Engineer: The surface this minibinder covers is the edge and adjoining face of a beta sheet in a Pseudomonas thioesterase, along with nearby loops and part of a helix.

The target sequence is: MSEDLQITHFPHAGFISTRWQDADLNGQITSAAVYGFFDTVIQAWLASHGQIDPQEGEVVAFVVSSSCDFYASAAFTDMLQVGLRVERFAGSTVEYEVALFDMSGQQLHALGRVVQVFIERSTGQPATFPHHLEAALSALS

The starting binder, 76 residues long, is: SPPPERRIYIHVTAVIDFVRREGTPFAVSLLENILDAIADFEHAAGDDSERTRSTLASVERTRVVAAELRAEYEAQ

In silico complex, binder last:
Amino acid sequence: MSEDLQITHFPHAGFISTRWQDADLNGQITSAAVYGFFDTVIQAWLASHGQIDPQEGEVVAFVVSSSCDFYASAAFTDMLQVGLRVERFAGSTVEYEVALFDMSGQQLHALGRVVQVFIERSTGQPATFPHHLEAALSALS
Amino acid sequence: SPPPERRIYIHVTAVIDFVRREGTPFAVSLLENILDAIADFEHAAGDDSERTRSTLASVERTRVVAAELRAEYEAQ
Repeated sequence: MSEDLQITHFPHAGFISTRWQDADLNGQITSAAVYGFFDTVIQAWLASHGQIDPQEGEVVAFVVSSSCDFYASAAFTDMLQVGLRVERFAGSTVEYEVALFDMSGQQLHALGRVVQVFIERSTGQPATFPHHLEAALSALS
Repeated sequence: SPPPERRIYIHVTAVIDFVRREGTPFAVSLLENILDAIADFEHAAGDDSERTRSTLASVERTRVVAAELRAEYEAQ
């Protein structure tokens, strides 16, 4: 079952330092915060490994779909980690699998999917993946 | 243990909101191109799942919105 996943099943992991606004009044990390954690780790990966600059780059990513299954509430804590892999990509579109874990990497809190479409800023047309991004996406698969 | 609680967020509404703020045919073309890319991606998967059918239906509903916005903005 997917609920037996551990952080080591993901080729990349990003770390999240949580803040009070990430938790609800019961001290539990909110679902909205979890989606933000996923987006943060994806964007950091794109910047560092895909050479994507969301402010100045010609190739930009739009998130068009996100979904998540929540397995266990995460109590507010200093640090969490997000596993990231590419489920598939084709044309100008990428589907990621993302998962929220505690710092042990063994407690799965949430398992999600994020879909992005890559666009040329100057034309608004779907972008051909630059070779370095395509190689990075393949390595993350 | 109980099955996971599922939450689904579709971000196409955010793109529509951006298009409305811009109010230009170029912004409508961006939305249309994104919708085409989503549809192509789902067709490339080659499955006929309920998720794929639901996504394609959402794309088609959004194309109607895009056409209405284009007609509005090109009349300006």

How do they fit together?

Analyst: The binder's strand pairs with the sheet edge, while its second helix lies across the face. Every structure and every effect on binding here is computed rather than measured.

Engineer: The first variant combines F26→Q, I38→F and F41→E. What happens?

Analyst: All sit in the binder's second helix, where F26 touches target T123, I38 touches target V64, and F41 nestles among target R88, F89, A90, T93 and E95. The combination is expected to reduce affinity greatly, so the starting design remains the current lead. No reliable bound arrangement emerges. Burying a charge at 41 or crowding at 38 could be responsible, but the mutations cannot be judged separately.

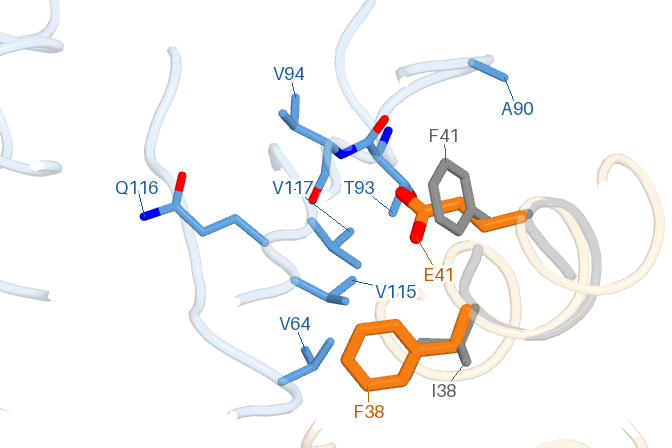
Binder F41→E and I38→F, laid onto the earlier design's pose near target V64, A90, T93 and V117, with old side chains gray, new ones orange and target residues blue. Only one of the repeated predictions is pictured each time, with dashes for its possible hydrogen bonds; only those that persist from model to model count as bonds in the text.

Engineer: What about E5→L, in the binder's strand?

Analyst: E5 makes a backbone hydrogen bond with target F70. Leucine is expected to enhance affinity, and this variant becomes the current lead. L5 keeps that bond and rests against target F70 and Y71, whose rings probably suit a nonpolar neighbor better than a charged one. The strand pairing also shifts: binder R6 now bonds to the backbone of target F70, and binder I8 to that of target C68.

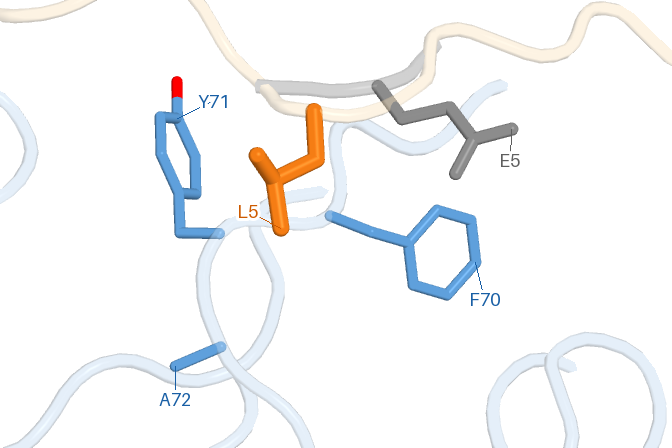
Binder E5→L beside target F70, Y71 and A72.

Engineer: How does R51→L fare in the binder's third helix?

Analyst: In the current lead, R51 forms a salt bridge with target E95 and lies against target R113, despite their shared positive charge. The mutation is expected to reduce affinity and is set aside. Leucine only grazes target S67 and R113, and binder F18 loses contact with target F62. Losing the salt bridge may cost more than removing the repulsion saves.

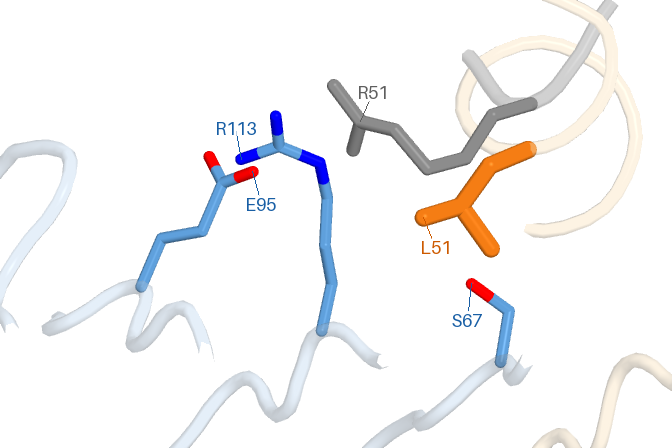
Binder R51→L near target S67, E95 and R113.

Engineer: And R51→N, a polar residue at the same position?

Analyst: This replaces the same arginine beside target E95 and R113, and it too is expected to reduce affinity, so R51 stays. Asparagine scarcely reaches target S67. Binder R6 stops packing against target F70, binder F18 leaves target F62, and binder H11 loses its hydrogen bond to target S65. Together, the two replacements suggest that reach and positive charge matter here.

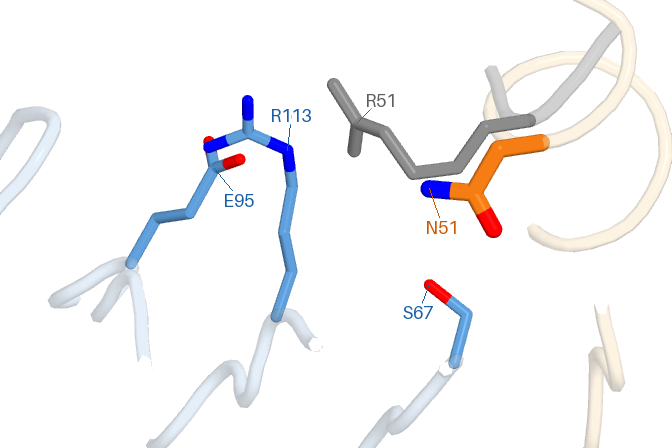
Binder R51→N with target S67, E95 and R113.

Engineer: What do S1→E, R6→M and E42→S do together?

Analyst: Binder S1 touches target M1, binder R6 meets target F70 through packing and a backbone bond, and binder E42 brushes target R88. Predicted affinity is about unchanged, and the mutations are not kept. Binder E1 adds a hydrogen bond to the backbone of target M1, M6 preserves the arginine's contacts, and S42 has no lasting partner. A bond between flexible chain ends may be worth little.

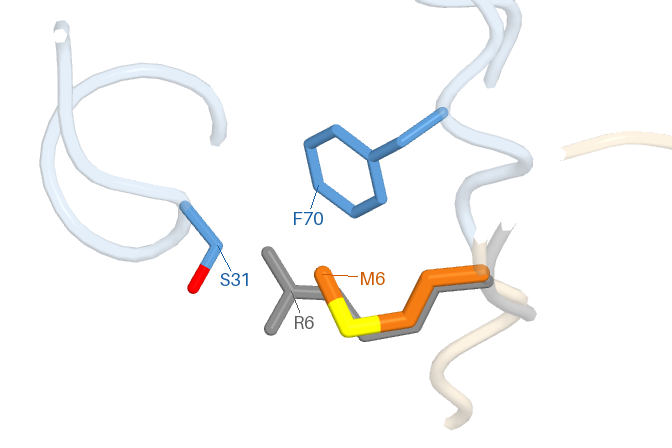
Binder R6→M near target S31 and F70.

Engineer: Suppose the only mutation is S1→R.

Analyst: That serine sits at the tip of the binder's opening loop, against target M1. Arginine is expected to leave affinity much as it is, so the current lead stands. It bonds to the backbone of target S2 and leans on target Y71, apparently exchanging one peripheral contact for others of similar value.

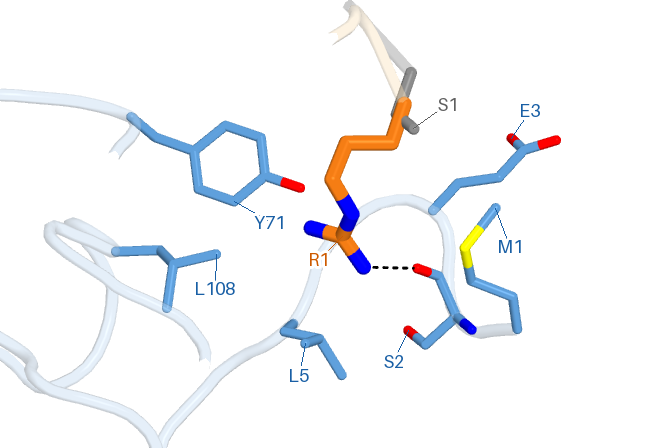
Binder S1→R among target M1, S2, E3 and Y71.

Engineer: Next door, what does P2→V do?

Analyst: Binder P2 lies against target E3. No appreciable change in affinity is expected, and proline stays. Valine touches the same residue, which suggests that this spot at the rim asks little of a side chain.

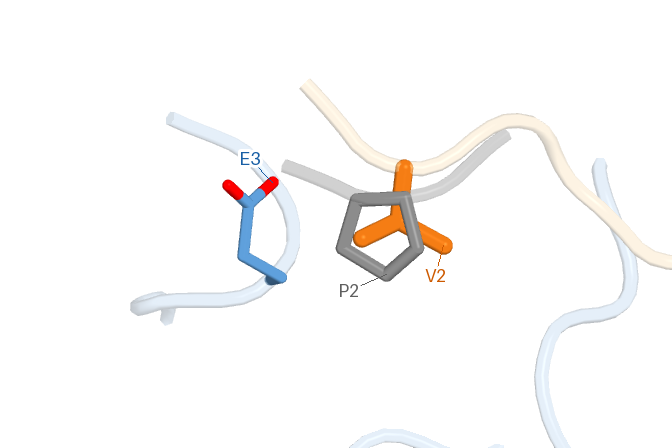
Binder P2→V beside target E3.

Engineer: Back in the second helix, how about A37→H?

Analyst: Binder A37 faces target V117 on the sheet. Histidine is expected to reduce affinity sharply and is not carried forward. The binder has no dependable placement from which to read new contacts. Most likely the helix sits so close to the sheet that a methyl group fits where a polar ring cannot.

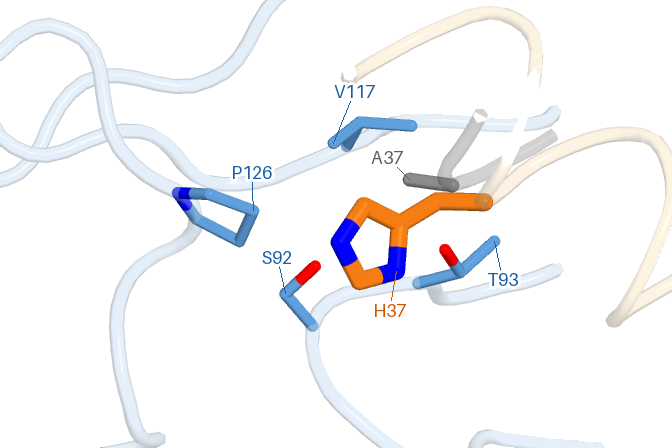
Binder A37→H near target S92, T93, V117 and P126.

Engineer: F26→Y adds a hydroxyl to the ring. What follows?

Analyst: Binder F26 rests on the target loop at T123 and G124. This mutation is expected to reduce affinity, so phenylalanine remains. Tyrosine still touches target T123, but trades packing against G124 for a hydrogen bond to its backbone. That bond may not repay the cost of stripping water from the hydroxyl, although the contacts alone do not settle it.

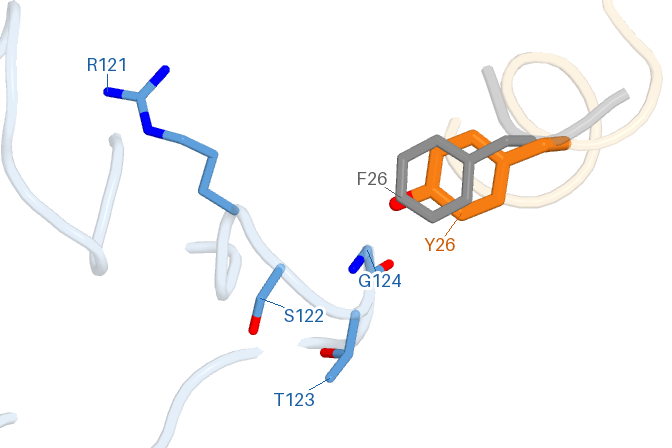
Binder F26→Y along target R121, S122, T123 and G124.

Engineer: What is the prediction for F41→L?

Analyst: Binder F41 contacts target R88, F89, A90, T93 and E95, with its backbone also hydrogen bonded to R88. Leucine is expected to reduce affinity by a large margin, and the current lead holds. The modelled complex is too uncertain to describe. Since leucine is also hydrophobic, the site seems to depend on the ring's size or flat shape.

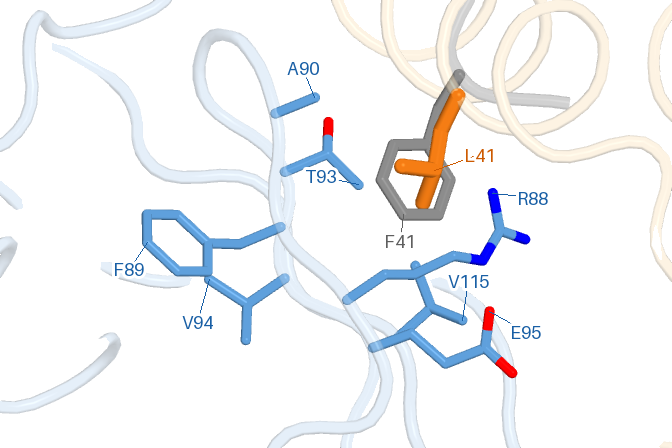
Binder F41→L amid target R88, F89, A90, T93 and E95.

Engineer: And V12→F, in the loop after the binder's strand?

Analyst: V12 touches target V64 and pairs with its backbone. Here the mutation is expected to enhance affinity, and it joins E5→L in the current lead. F12 keeps the same contacts, while binder V15 now also meets target V64. The benefit may be indirect, with the larger side chain settling the start of the binder's first helix against the target.

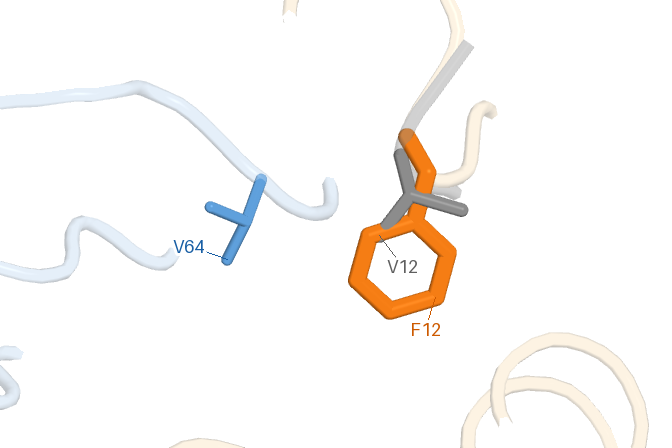
Binder V12→F next to target V64.

Engineer: What about F41→M?

Analyst: Binder F41 still occupies the site lined by target R88, F89, A90, T93 and E95. Putting methionine there is expected to reduce affinity severely, so phenylalanine is kept. M41 touches target R88, T93 and V115, but loses F89, A90, E95 and the hydrogen bond to R88. Elsewhere, binder S1 comes against target E3. A slender, flexible chain probably cannot cover this site as a broad, rigid ring does.

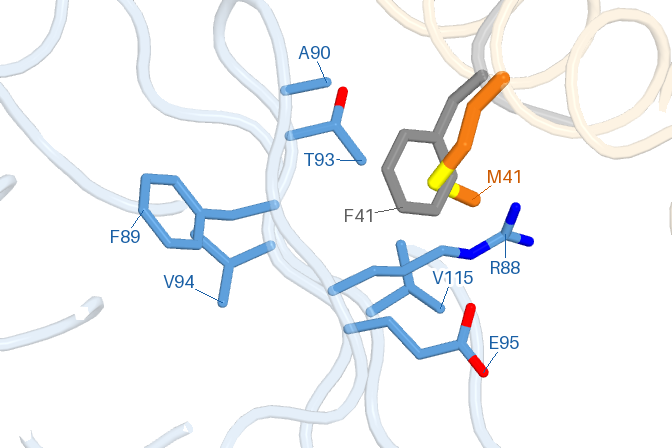
Binder F41→M among target R88, F89, A90, T93, E95 and V115.

Engineer: How does a variant with I8→Q, A14→R and L30→I compare?

Analyst: Binder I8, in the strand, bonds through its backbone to target Y35 and C68 and touches F70. Binder A14, in the first helix, only skims target V63, and binder L30, in the second, lies against target F62, I119 and G124. Together the mutations are expected to enhance affinity, and all three enter the current lead. Q8 hydrogen bonds to target Y35 and packs against it, while staying paired with C68. R14 forms a salt bridge with target D39, and I30 keeps target F62 and G124 but lets go of I119. The polar contacts with the target helix are a plausible cause, though no single mutation can take the credit.

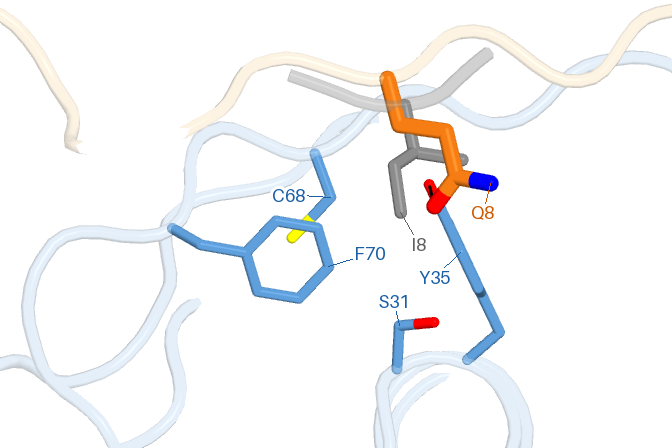
Binder I8→Q near target S31, Y35, C68 and F70.

Engineer: What comes of E42→W, in the binder's second helix?

Analyst: Binder E42 makes only glancing contact with target R88. Tryptophan is expected to leave affinity about level and is not adopted. It lies against target E95, but a large ring beside a charged group at the edge of the interface probably buries little useful nonpolar surface.

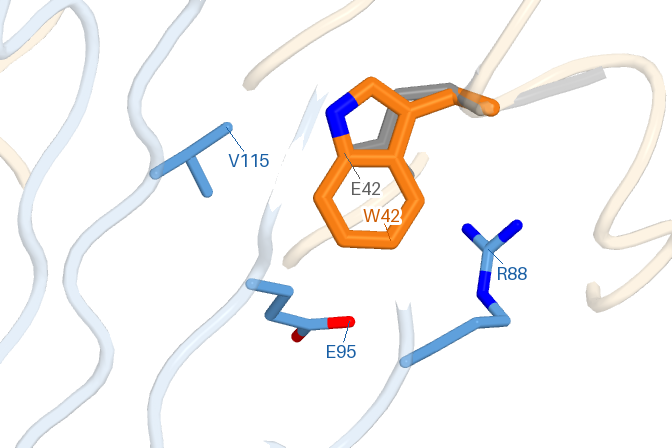
Binder E42→W beside target R88, E95 and V115.

Engineer: And R6→V, in the strand?

Analyst: Binder R6 pairs with the backbone of target F70 and also packs against that residue. Affinity is expected to stay roughly the same, so arginine remains. Valine preserves both contacts, as methionine does, suggesting that this position contributes mainly through its backbone.

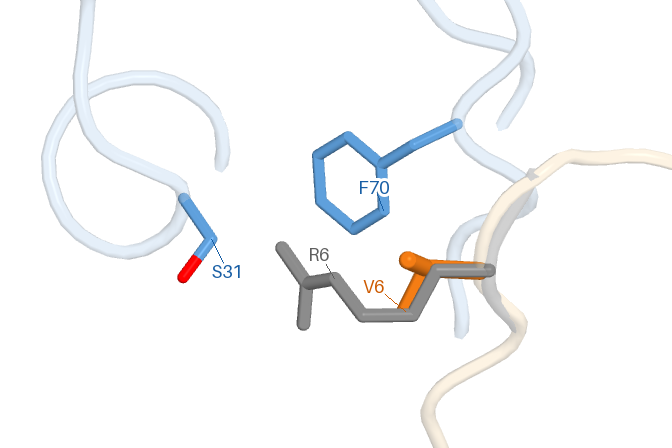
Binder R6→V next to target S31 and F70.

Engineer: How does P2→D fare?

Analyst: In the current lead, binder P2 just brushes target E3 and Y71. Predicted affinity hardly moves, and the current lead is unchanged. Aspartate only skims target M1, E3 and Y71. The loop is probably loose enough for its new negative charge to avoid that of target E3.

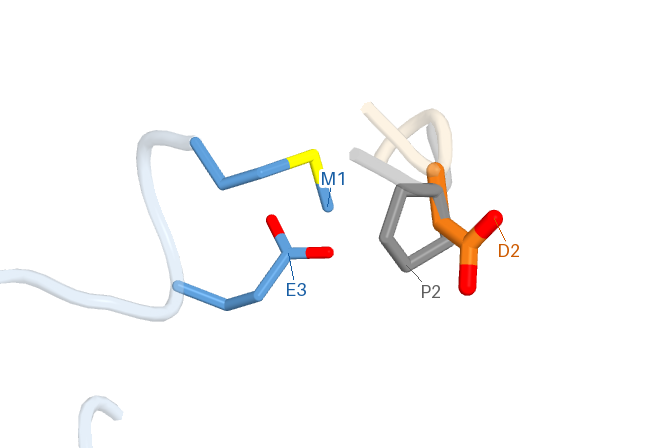
Binder P2→D near target M1 and E3.

Engineer: Which design ranks highest overall?

Analyst: The variant carrying E5→L, I8→Q, V12→F, A14→R and L30→I. Together these mutations are expected to enhance affinity greatly over the starting design, and the interface is modelled with confidence.

Its sequence is: SPPPLRRQYIHFTRVIDFVRREGTPFAVSILENILDAIADFEHAAGDDSERTRSTLASVERTRVVAAELRAEYEAQ

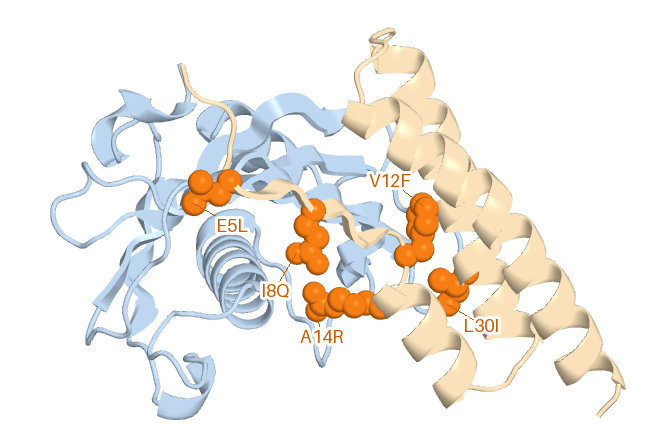
The whole final complex, with the target pale blue, the binder pale orange and the side chains that differ from the start as orange spheres.

Engineer: So what does this target want from a binder?

Analyst: The predictions favor a strand whose backbone pairs with the sheet edge at target V64, S66, C68 and F70. Along it, they prefer leucine at binder position 5, beside target Y71, and phenylalanine at 12, beside target V64. They also favor binder Q8, R14 and I30 as a set, with the first two reaching target Y35 and D39.

Across the sheet face, they favor a closely fitted helix, with phenylalanine at binder position 41, a small residue at 37 against target V117, and phenylalanine at 26 on the target loop. Binder I34 and I38 supply nonpolar contacts with target V64 and V117, though neither is varied alone. Binder position 51 is best served by a long, positive side chain that reaches target E95.

The changes to avoid, by these predictions, are removing the ring at binder position 41, adding bulk at 37, adding a hydroxyl at 26 and giving up the salt bridge at 51. Binder positions 1, 2, 6 and 42 accept quite different side chains with little expected effect on affinity.